The target is a bacterial DUF4829 domain-containing protein.

Target sequence: MKHIIRLAAVIFTVTVLYAQNTLITEKSFIVVRNGKEVTATYGGKTLSGNSWKDRKDPSAVLAAFFVSYFKQTDDWHDLIVNNTFYEILIDEMNEAYKQFYGIADTISITISPEKFMLKGDATAFYTIKIAYSYEGKTDEGEDEVTMEKDKKSGEWLVAELPL

Starting minibinder sequence: MSLAERLRRFALRVLRRLRGAAERARRGATRRARRGYRDLIDLIEELIRRIERGEDVEEIFKEFVLKMVFRLAKEIEEIDEADR

The two are predicted to dock like this:
């Protein structure tokens, strides 16, 4: 009895870990800028068009933010909260791209599929992995990004920039 | 100039602009929100002082303190709107 229960517990644990690890890697948004080319993938599949940009999915909103930001289009302006700092954030994000992110040869963002929720599911925190190369050197780091759900629309916005 | 010095100058510029915006928002805010903006301004000023003292800006960013500035501002704005 005890051997069977212990063996079943070990088998179950290994199976759950494999399933969780597979789901995590298959459910991650990854945004890559290589030179001027920007690509996004979800679960290893290249995304195209706009159908994946679901405003009710906070990780999709965050991915769409990075796609627009790395492309240097203005679409990301509509994906951040409009608070007291809104105009300053836009200006300083543009300057940050010029001085720091835009000079990288490559930059890649991996958005964690797991999130931490607060305020009755109105605030979500994501871990992002940032990897970049510059002048033949590579480096990586992590950051936390806050997402807020608009009470009225149910749509998500970037409330705290990863910079 | 070095990357570290560019980052330091950039961080100081951002924090000084955020302080100015918070000061302006405080002047137009309702009573509870005015108190909140005072605390926010004090936080921003402490961050500026730490950087001016020569503390490493990358280490300050790792403390998530700047993210707290934006999070606090969001809460203050919700309070201000509710009290109007």
């Amino acid at each position: 009895m005890k051997h069977i229960i212990r063996l079943a517990a070990v088998i179950f644990t290994v199976t759950v870990l494999y399933a969780q690890n597979t789901l995590i890697t298959e459910k991650s948004f990854i945004v890559v800028r290589n030179g001027k080319e920007v690509t996004a993938t979800y679960g290893g599949k290249t995304l195209s068009g706009n159908s994946w940009k679901d405003r009710k999915d906070p990780s999709a909103v965050l991915a769409a933010f990075f796609v627009s930001y790395f492309k240097q289009t203005d679409d990301w302006h509509d994906l951040i909260v409009n608070n007291t700092f809104y105009e300053i954030l836009i200006d300083e994000m543009n300057e940050a791209y010029k001085q720091f992110y835009g000079i990288a040869d490559t930059i890649s963002i991996t958005i964690s599929p797991e999130k931490f929720m607060l305020k009755g599911d109105a605030t979500a925190f994501y871990t992002i992995k940032i990897a970049y190369s510059y002048e033949g050197k590579t480096d990586e780091g992590e950051d936390e990004v806050t997402m807020e759900k608009d009470k009225k629309s149910g749509e998500w916005l970037v409330a705290e920039l990863p910079l | 100039m070095s990357l570290a010095e560019r980052l330091r100058r950039f961080a100081l510029r951002v924090l000084r602009r955020l302080r100015g915006a918070a000061e302006r928002a405080r002047r137009g805010a309702t009573r509870r929100a005015r108190r909140g903006y005072r605390d926010l301004i004090d936080l921003i000023e402490e961050l500026i002082r730490r950087i001016e003292r020569g503390e490493d800006v990358e280490e300050i960013f790792k403390e998530f303190v700047l993210k707290m500035v934006f999070r606090l501002a969001k809460e203050i704005e919700e309070i201000d709107e509710a009290d109007r």

All structures and outcomes here are computed predictions, and none has been confirmed by experiment.

## Trial 1: positions 62 and 74

Changing binder lysine 62 to arginine and lysine 74 to arginine seems to help predicted binding. On helix 4, Lys74 simply rests against target Glu148, whereas Arg74 forms a salt bridge with it and a hydrogen bond to the backbone of target Ala159. Arginine's broad, charged tip is well suited to such double duty. Arg62, on helix 3, also gains a contact with target Ile11, so the credit cannot be assigned. Both substitutions carry forward into the incumbent, the best design so far.

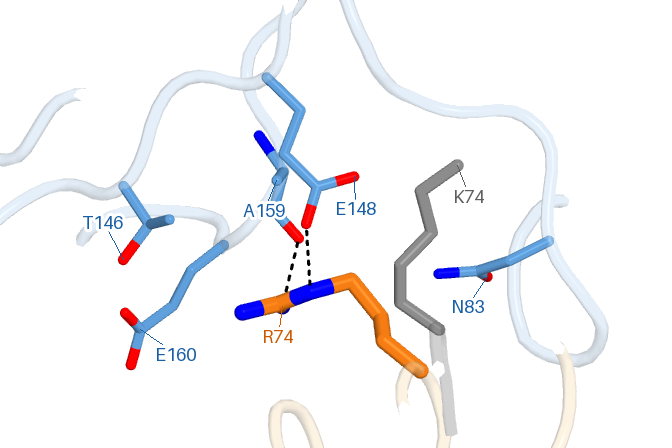
Lysine 74 to arginine, with the old side chain in gray, the new one in orange, and target residues including Glu148, Ala159 and Glu160 in blue. These views use one predicted model apiece and draw its polar contacts as dashes; the text goes by what most predictions agree on, which may be fewer bonds.

## Trial 2: positions 10 and 13

The binder bearing phenylalanine 10 to tyrosine and arginine 13 to tyrosine is predicted to fall far short of the incumbent. On helix 1, Phe10 lies against target Glu92, Glu95, Ala96 and Phe100, while Arg13 pairs with target Glu92. The variant cannot be placed reliably, so a buried hydroxyl and a lost salt bridge are only possible explanations.

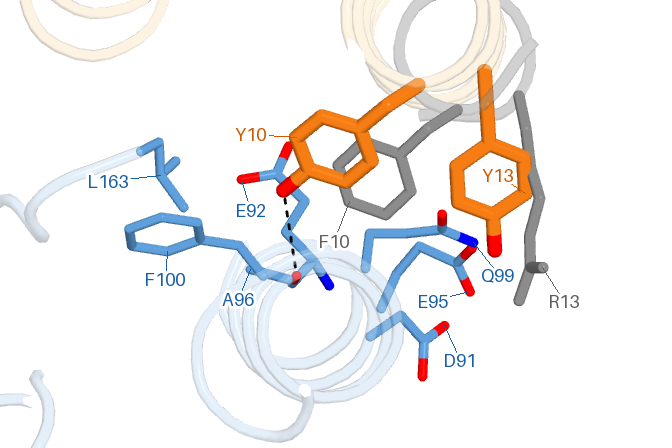
Phenylalanine 10 to tyrosine and arginine 13 to tyrosine, with target Glu92, Glu95, Ala96 and Phe100.

## Trial 3: positions 75 and 78

With glutamate 75 to isoleucine and glutamate 78 to arginine, modelled binding is far weaker than the incumbent's. These helix 4 residues do little directly: Glu75 has no consistent partner, and Glu78 only grazes target Lys119. No dependable arrangement emerges for the variant, and the contacts do not explain the loss.

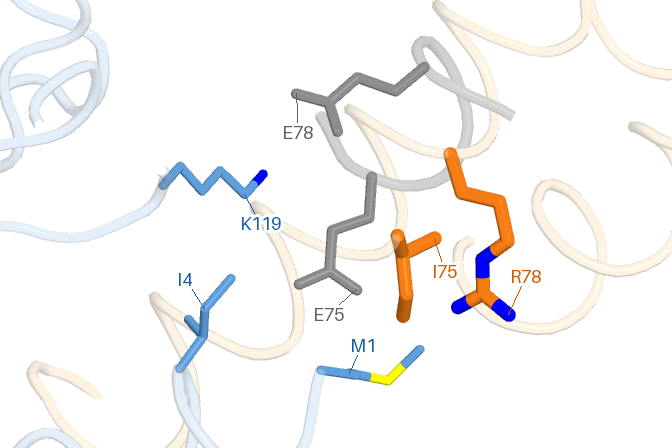
Glutamate 75 to isoleucine and glutamate 78 to arginine, overlaid on the incumbent's pose, with target Met1, Ile4 and Lys119.

## Trial 4: positions 10 and 74

This trial makes phenylalanine 10 to leucine and arginine 74 to leucine; binding drops sharply, per the model. The substitutions remove the ring lying against target Ala96 and Phe100, along with the polar links to target Glu148 and Ala159. Leucine offers neither an aromatic face nor a charge, so either loss could matter, although the variant's placement is too uncertain to inspect.

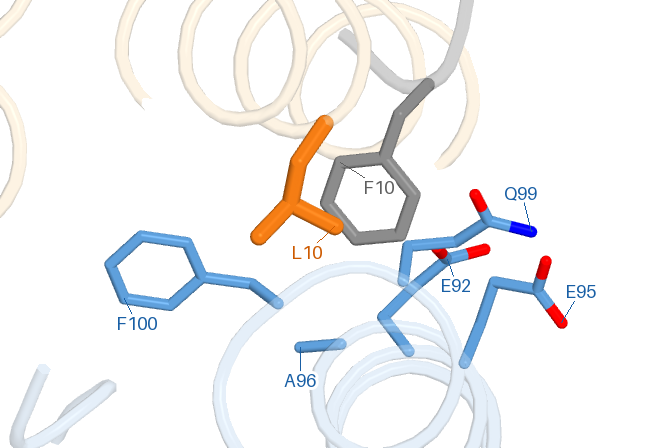
Phenylalanine 10 to leucine, with target Glu92, Glu95, Ala96 and Phe100.

## Trial 5: positions 66 and 75

The binder bearing leucine 66 to isoleucine and glutamate 75 to aspartate is expected to engage the target about as tightly as the incumbent does. On helix 4, Ile66 gives up leucine's contact with target Leu163, and position 75 still has no regular partner. That leucine contact appears dispensable here. The incumbent stays.

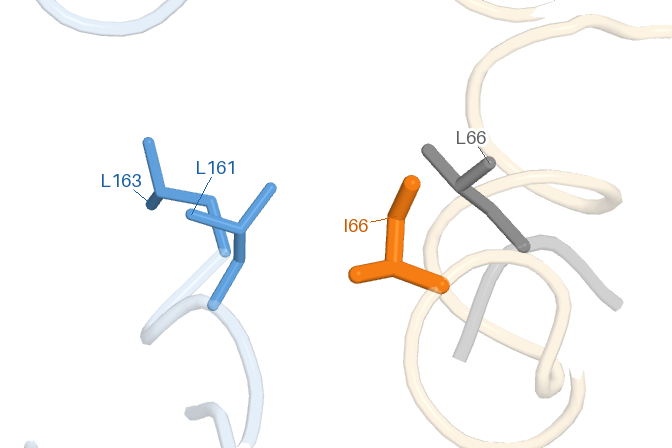
Leucine 66 to isoleucine, with target Leu161 and Leu163.

## Trial 6: positions 64 and 77

Changing phenylalanine 64 to tyrosine and glutamate 77 to phenylalanine seems to hurt predicted binding. Glu77, on helix 4, hydrogen bonds to both the backbone and side chain of target Thr84. Phe77 still leans on target Asn83 but cannot make those bonds, a plausible cause of the decline. Binder loop position 64 only skims the target with either ring. Elsewhere, binder Phe70 trades target Phe85 for Leu163, while binder Tyr37 picks up that Phe85.

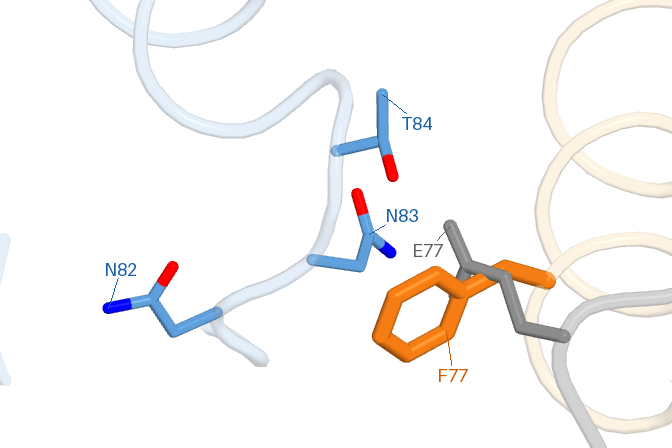
Glutamate 77 to phenylalanine, with target Asn82, Asn83 and Thr84.

## Trial 7: positions 40 and 67

The binder bearing leucine 40 to isoleucine and lysine 67 to asparagine greatly underperforms the incumbent in the prediction. Lys67, on helix 4, forms salt bridges with target Asp143 and Glu160 and bonds to the backbone of target Glu144. Shorter, neutral asparagine probably serves this acidic patch poorly. Leu40, on helix 2, only brushes target Phe85, but with no trustworthy structure for the variant its role cannot be excluded.

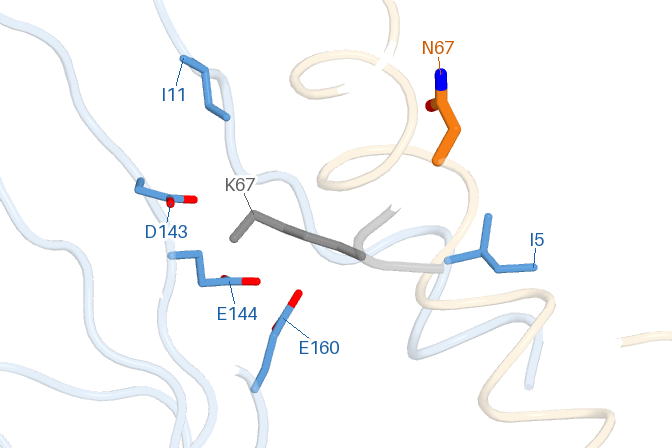
Lysine 67 to asparagine, overlaid on the incumbent's pose, with target Asp143, Glu144 and Glu160.

## Trial 8: positions 7 and 65

With leucine 7 to phenylalanine and valine 65 to serine, computed binding surpasses the incumbent's. Leu7, on helix 1, reaches only target Phe100; the larger ring also meets target Ile4 and Leu7, plausibly covering more of a hydrophobic patch. Ser65, in a binder loop, lightly touches target Ile11. The binder also shifts, bringing its Phe70 onto target Leu163 and loosening its Arg13's packing against target Glu92. Both substitutions carry forward, their separate effects unknown.

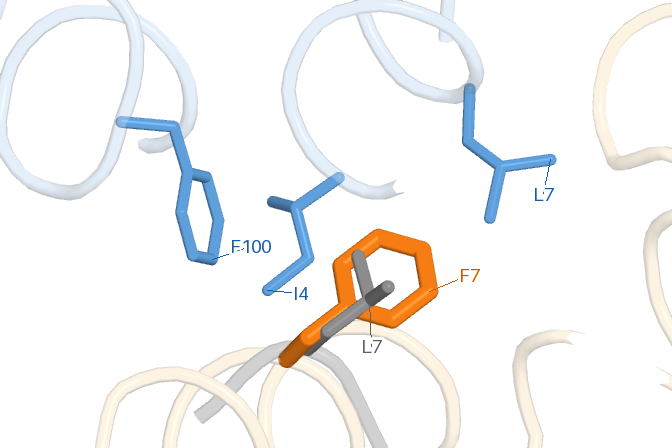
Binder leucine 7 to phenylalanine, with target Ile4, Leu7 and Phe100.

## Trial 9: positions 66 and 70

This trial makes leucine 66 to valine and phenylalanine 70 to leucine; binding drops, per the model. Both helix 4 side chains shrink away from target Leu163: Val66 scarcely reaches it, and Leu70 keeps only target Phe85 and Leu89. As the binder moves, its Leu18 loses packing with target Ile88, and its Glu77 with target Thr84. This hydrophobic surface seems to need more bulk than the pair supplies.

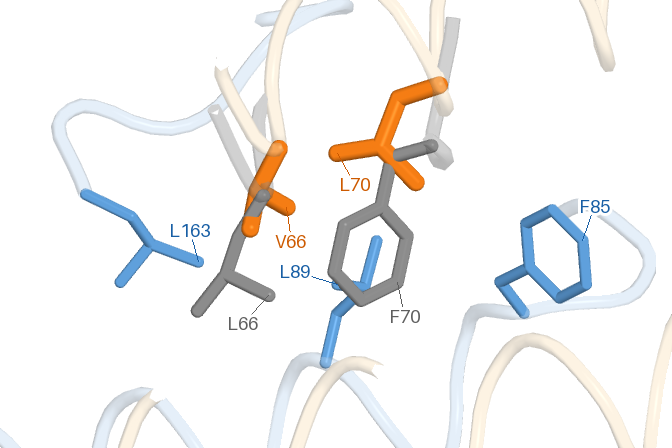
Phenylalanine 70 to leucine and leucine 66 to valine, with target Phe85, Leu89 and Leu163.

## Trial 10: positions 3 and 65

The binder bearing leucine 3 to isoleucine and serine 65 to tyrosine is predicted to engage the target less tightly than the incumbent does. Leu3, early in helix 1, nestles among target Met1, Ile4 and Ile103, whereas Ile3 meets target Tyr134 instead. Tyr65 finds no lasting partner. The binder repositions and its Phe70 leaves target Leu163, so the cost may lie in disturbed hydrophobic packing.

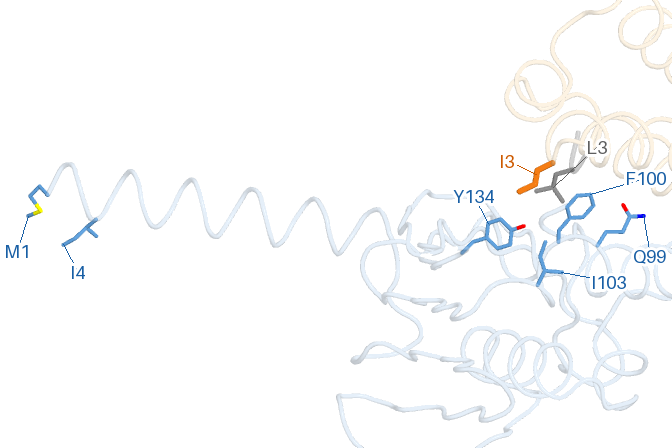
Leucine 3 to isoleucine, with target Met1, Ile4, Ile103 and Tyr134.

## Trial 11: positions 13 and 77

Changing arginine 13 to leucine and glutamate 77 to asparagine seems to hurt predicted binding severely. Leu13 still touches target Glu95 but cannot keep arginine's salt bridges to target Glu92 and Glu95. The shorter Asn77 bonds to the side chain of target Thr84 but no longer to its backbone. The pose changes too, and binder Arg17 loses target Ile88 and Asp91. New contacts from binder Arg6 and Ala21 apparently do not compensate.

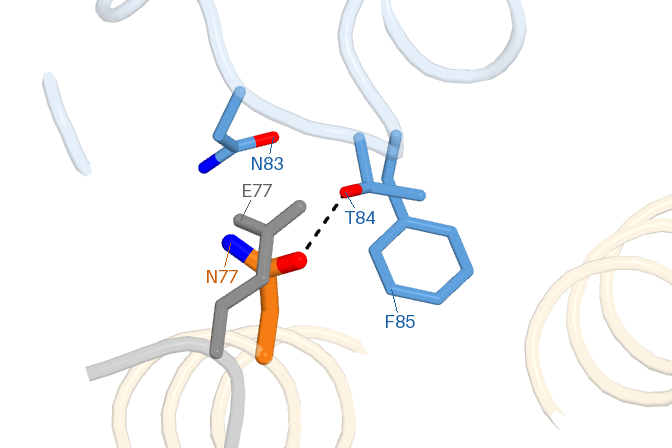
Glutamate 77 to asparagine, with target Asn83, Thr84 and Phe85.

## Trial 12: positions 68 and 73

The binder bearing methionine 68 to aspartate and alanine 73 to glycine outperforms the incumbent in the prediction. Both sit on helix 4, where position 68 has no persistent target contact before or after. Gly73 gives up most of alanine's contact with target Phe85, while binder Leu40 now settles against that ring. Removing a methyl group may allow this repacking, but the contacts do not clearly explain the gain. Both substitutions carry forward.

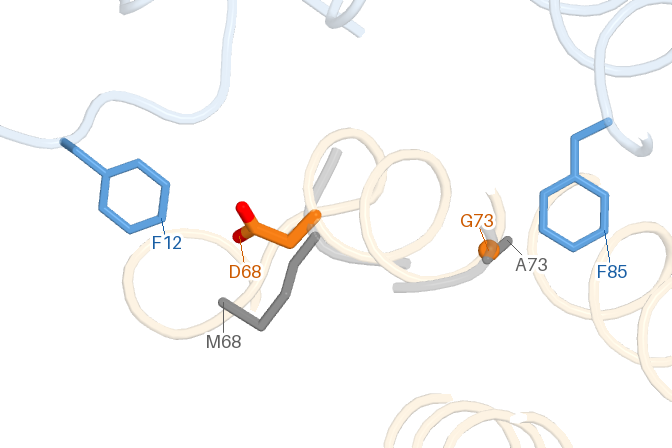
Alanine 73 to glycine and methionine 68 to aspartate, with target Phe12 and Phe85.

## Trial 13: positions 10 and 77

With phenylalanine 10 to histidine and glutamate 77 to serine, modelled binding falls far below the incumbent's. The smaller, more polar His10 keeps most of phenylalanine's neighbors but loses target Leu163. Ser77 hardly reaches target Thr84, giving up the hydrogen bonds there and the contact with target Asn83. Poorer hydrophobic packing and a lost polar anchor may both contribute.

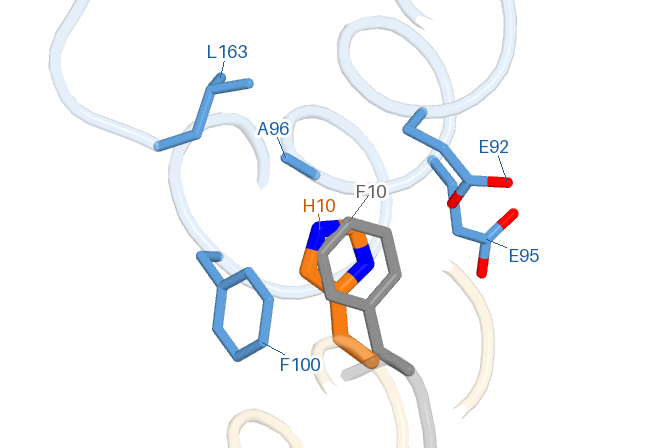
Phenylalanine 10 to histidine, with target Glu92, Ala96, Phe100 and Leu163.

## Trial 14: positions 66 and 67

This trial makes leucine 66 to phenylalanine and lysine 67 to alanine; binding drops, per the model. Phe66 makes fuller contact with target Leu163. Ala67, however, loses the salt bridge to target Asp143 and the backbone bond to target Glu144, and only grazes target Glu160 and Leu161. The added packing seems not to repay the loss of lysine's reach and charge.

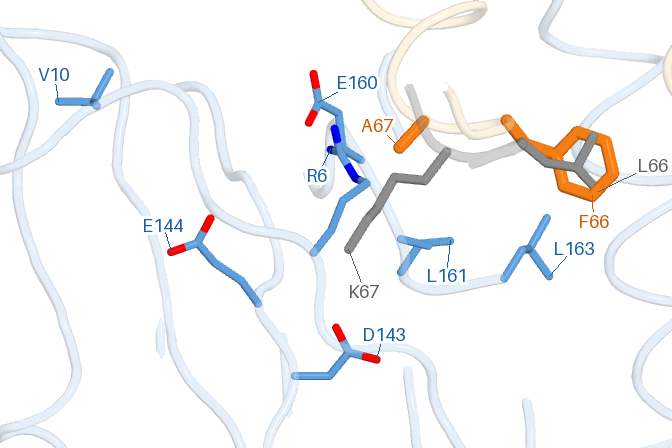
Lysine 67 to alanine and leucine 66 to phenylalanine, with target Asp143, Glu144, Glu160 and Leu163.

## Trial 15: positions 10 and 17

The binder bearing phenylalanine 10 to alanine and arginine 17 to histidine is expected to engage the target far less tightly than the incumbent does. Alanine removes the ring that spans target Ala96, Phe100 and Leu163. Arg17, on helix 1, lies along target Ile88 and pairs with target Asp91 and Glu92, a role that short, mostly neutral histidine is unlikely to fill. The variant has no reliable placement against which to check this.

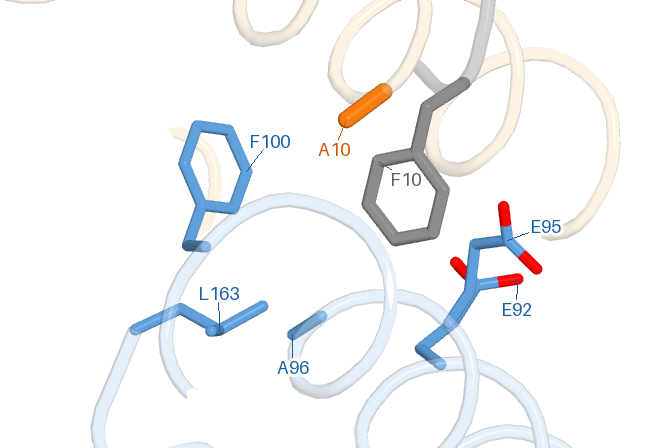
Phenylalanine 10 to alanine, with target Glu92, Ala96, Phe100 and Leu163.

## Trial 16: positions 71 and 74

Changing arginine 71 to tryptophan and arginine 74 to threonine seems to hurt predicted binding. Both helix 4 arginines form salt bridges with target Glu160, and Arg74 also pairs with target Glu148. Trp71 spreads over target Thr146, Glu148, Ala159 and Glu160, and Thr74 bonds to target Asn83, but neither offers a positive charge. Binder Asp68 also ends up near the like-charged target Glu160. Charge pairing appears to matter more here than coverage.

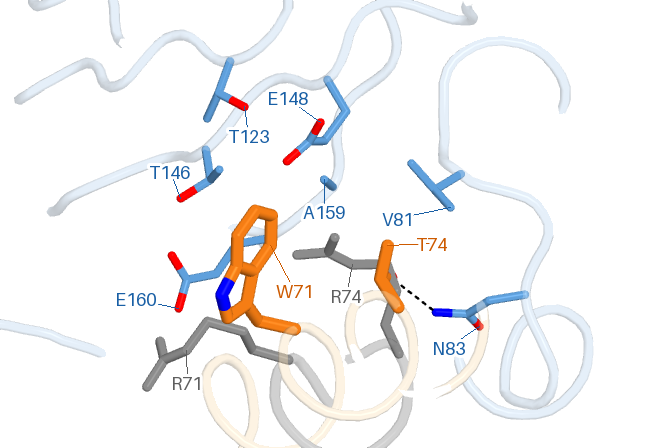
Arginine 71 to tryptophan and arginine 74 to threonine, with target Asn83, Thr146, Glu148 and Glu160.

## Trial 17: positions 4 and 63

The binder bearing alanine 4 to threonine and glutamate 63 to lysine is predicted to perform much like the incumbent. These positions, on helices 1 and 3, make no sustained target contact in either design, which fits the indifferent result. Neither substitution is kept.

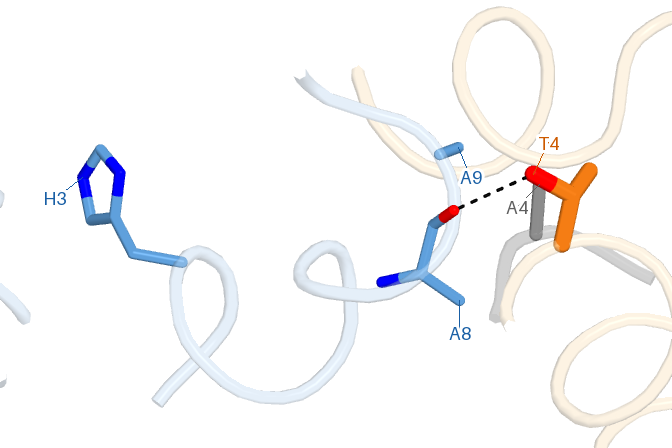
Alanine 4 to threonine, with target His3, Ala8 and Ala9.

## The final design

The overall best is the design from trial 12, with predicted binding far better than the start's. It carries leucine 7 to phenylalanine, lysine 62 to arginine, valine 65 to serine, methionine 68 to aspartate, alanine 73 to glycine and lysine 74 to arginine. Its interface is modelled with confidence.

Final sequence: MSLAERFRRFALRVLRRLRGAAERARRGATRRARRGYRDLIDLIEELIRRIERGEDVEEIFREFSLKDVFRLGREIEEIDEADR

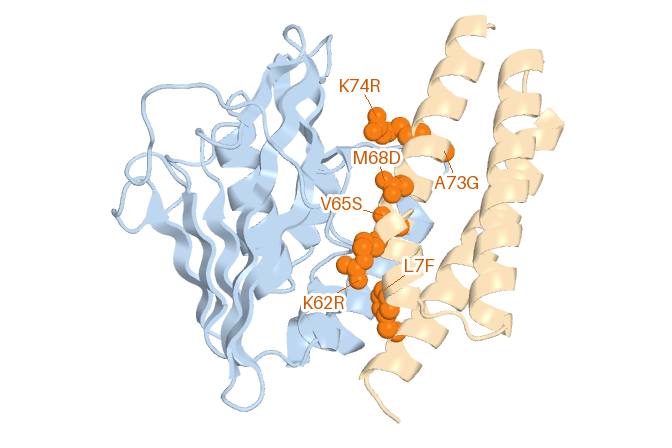
The whole final complex, with the target in pale blue, the binder in pale orange, and side chains that differ from the start as orange spheres.

## What this target wants

The predictions favor a hydrophobic center flanked by positive charges, presented mainly by binder helices 1 and 4. Because substitutions come in pairs, each preference at a single position is an inference.

In the center, they favor phenylalanine at binder positions 7, 10 and 70. Phe7 covers target Leu7 and Phe100; Phe10 covers target Ala96, Phe100 and Leu163; and Phe70 covers target Phe85, Ile88, Leu89 and Leu163. Binder Leu18, Ala21 and Leu40 complete the packing around target Phe85, with glycine accommodated at binder position 73.

Around that center, they favor long, basic side chains: binder Arg13 and Arg17 at the target's Asp91 and Glu92 patch, and binder Lys67, Arg71 and Arg74 across target Asp143, Glu148 and Glu160. Binder position 77 is best served by glutamate, which bonds to both backbone and side chain of target Thr84.

The predictions argue against shrinking the central rings, making binder position 10 more polar, replacing Glu77, or neutralizing those basic residues, even in exchange for more packing. Binder positions 4 and 63 tolerate the substitutions tried, but sparse contact is no guarantee: replacing binder Glu75 and Glu78 together with isoleucine and arginine brings a large predicted loss.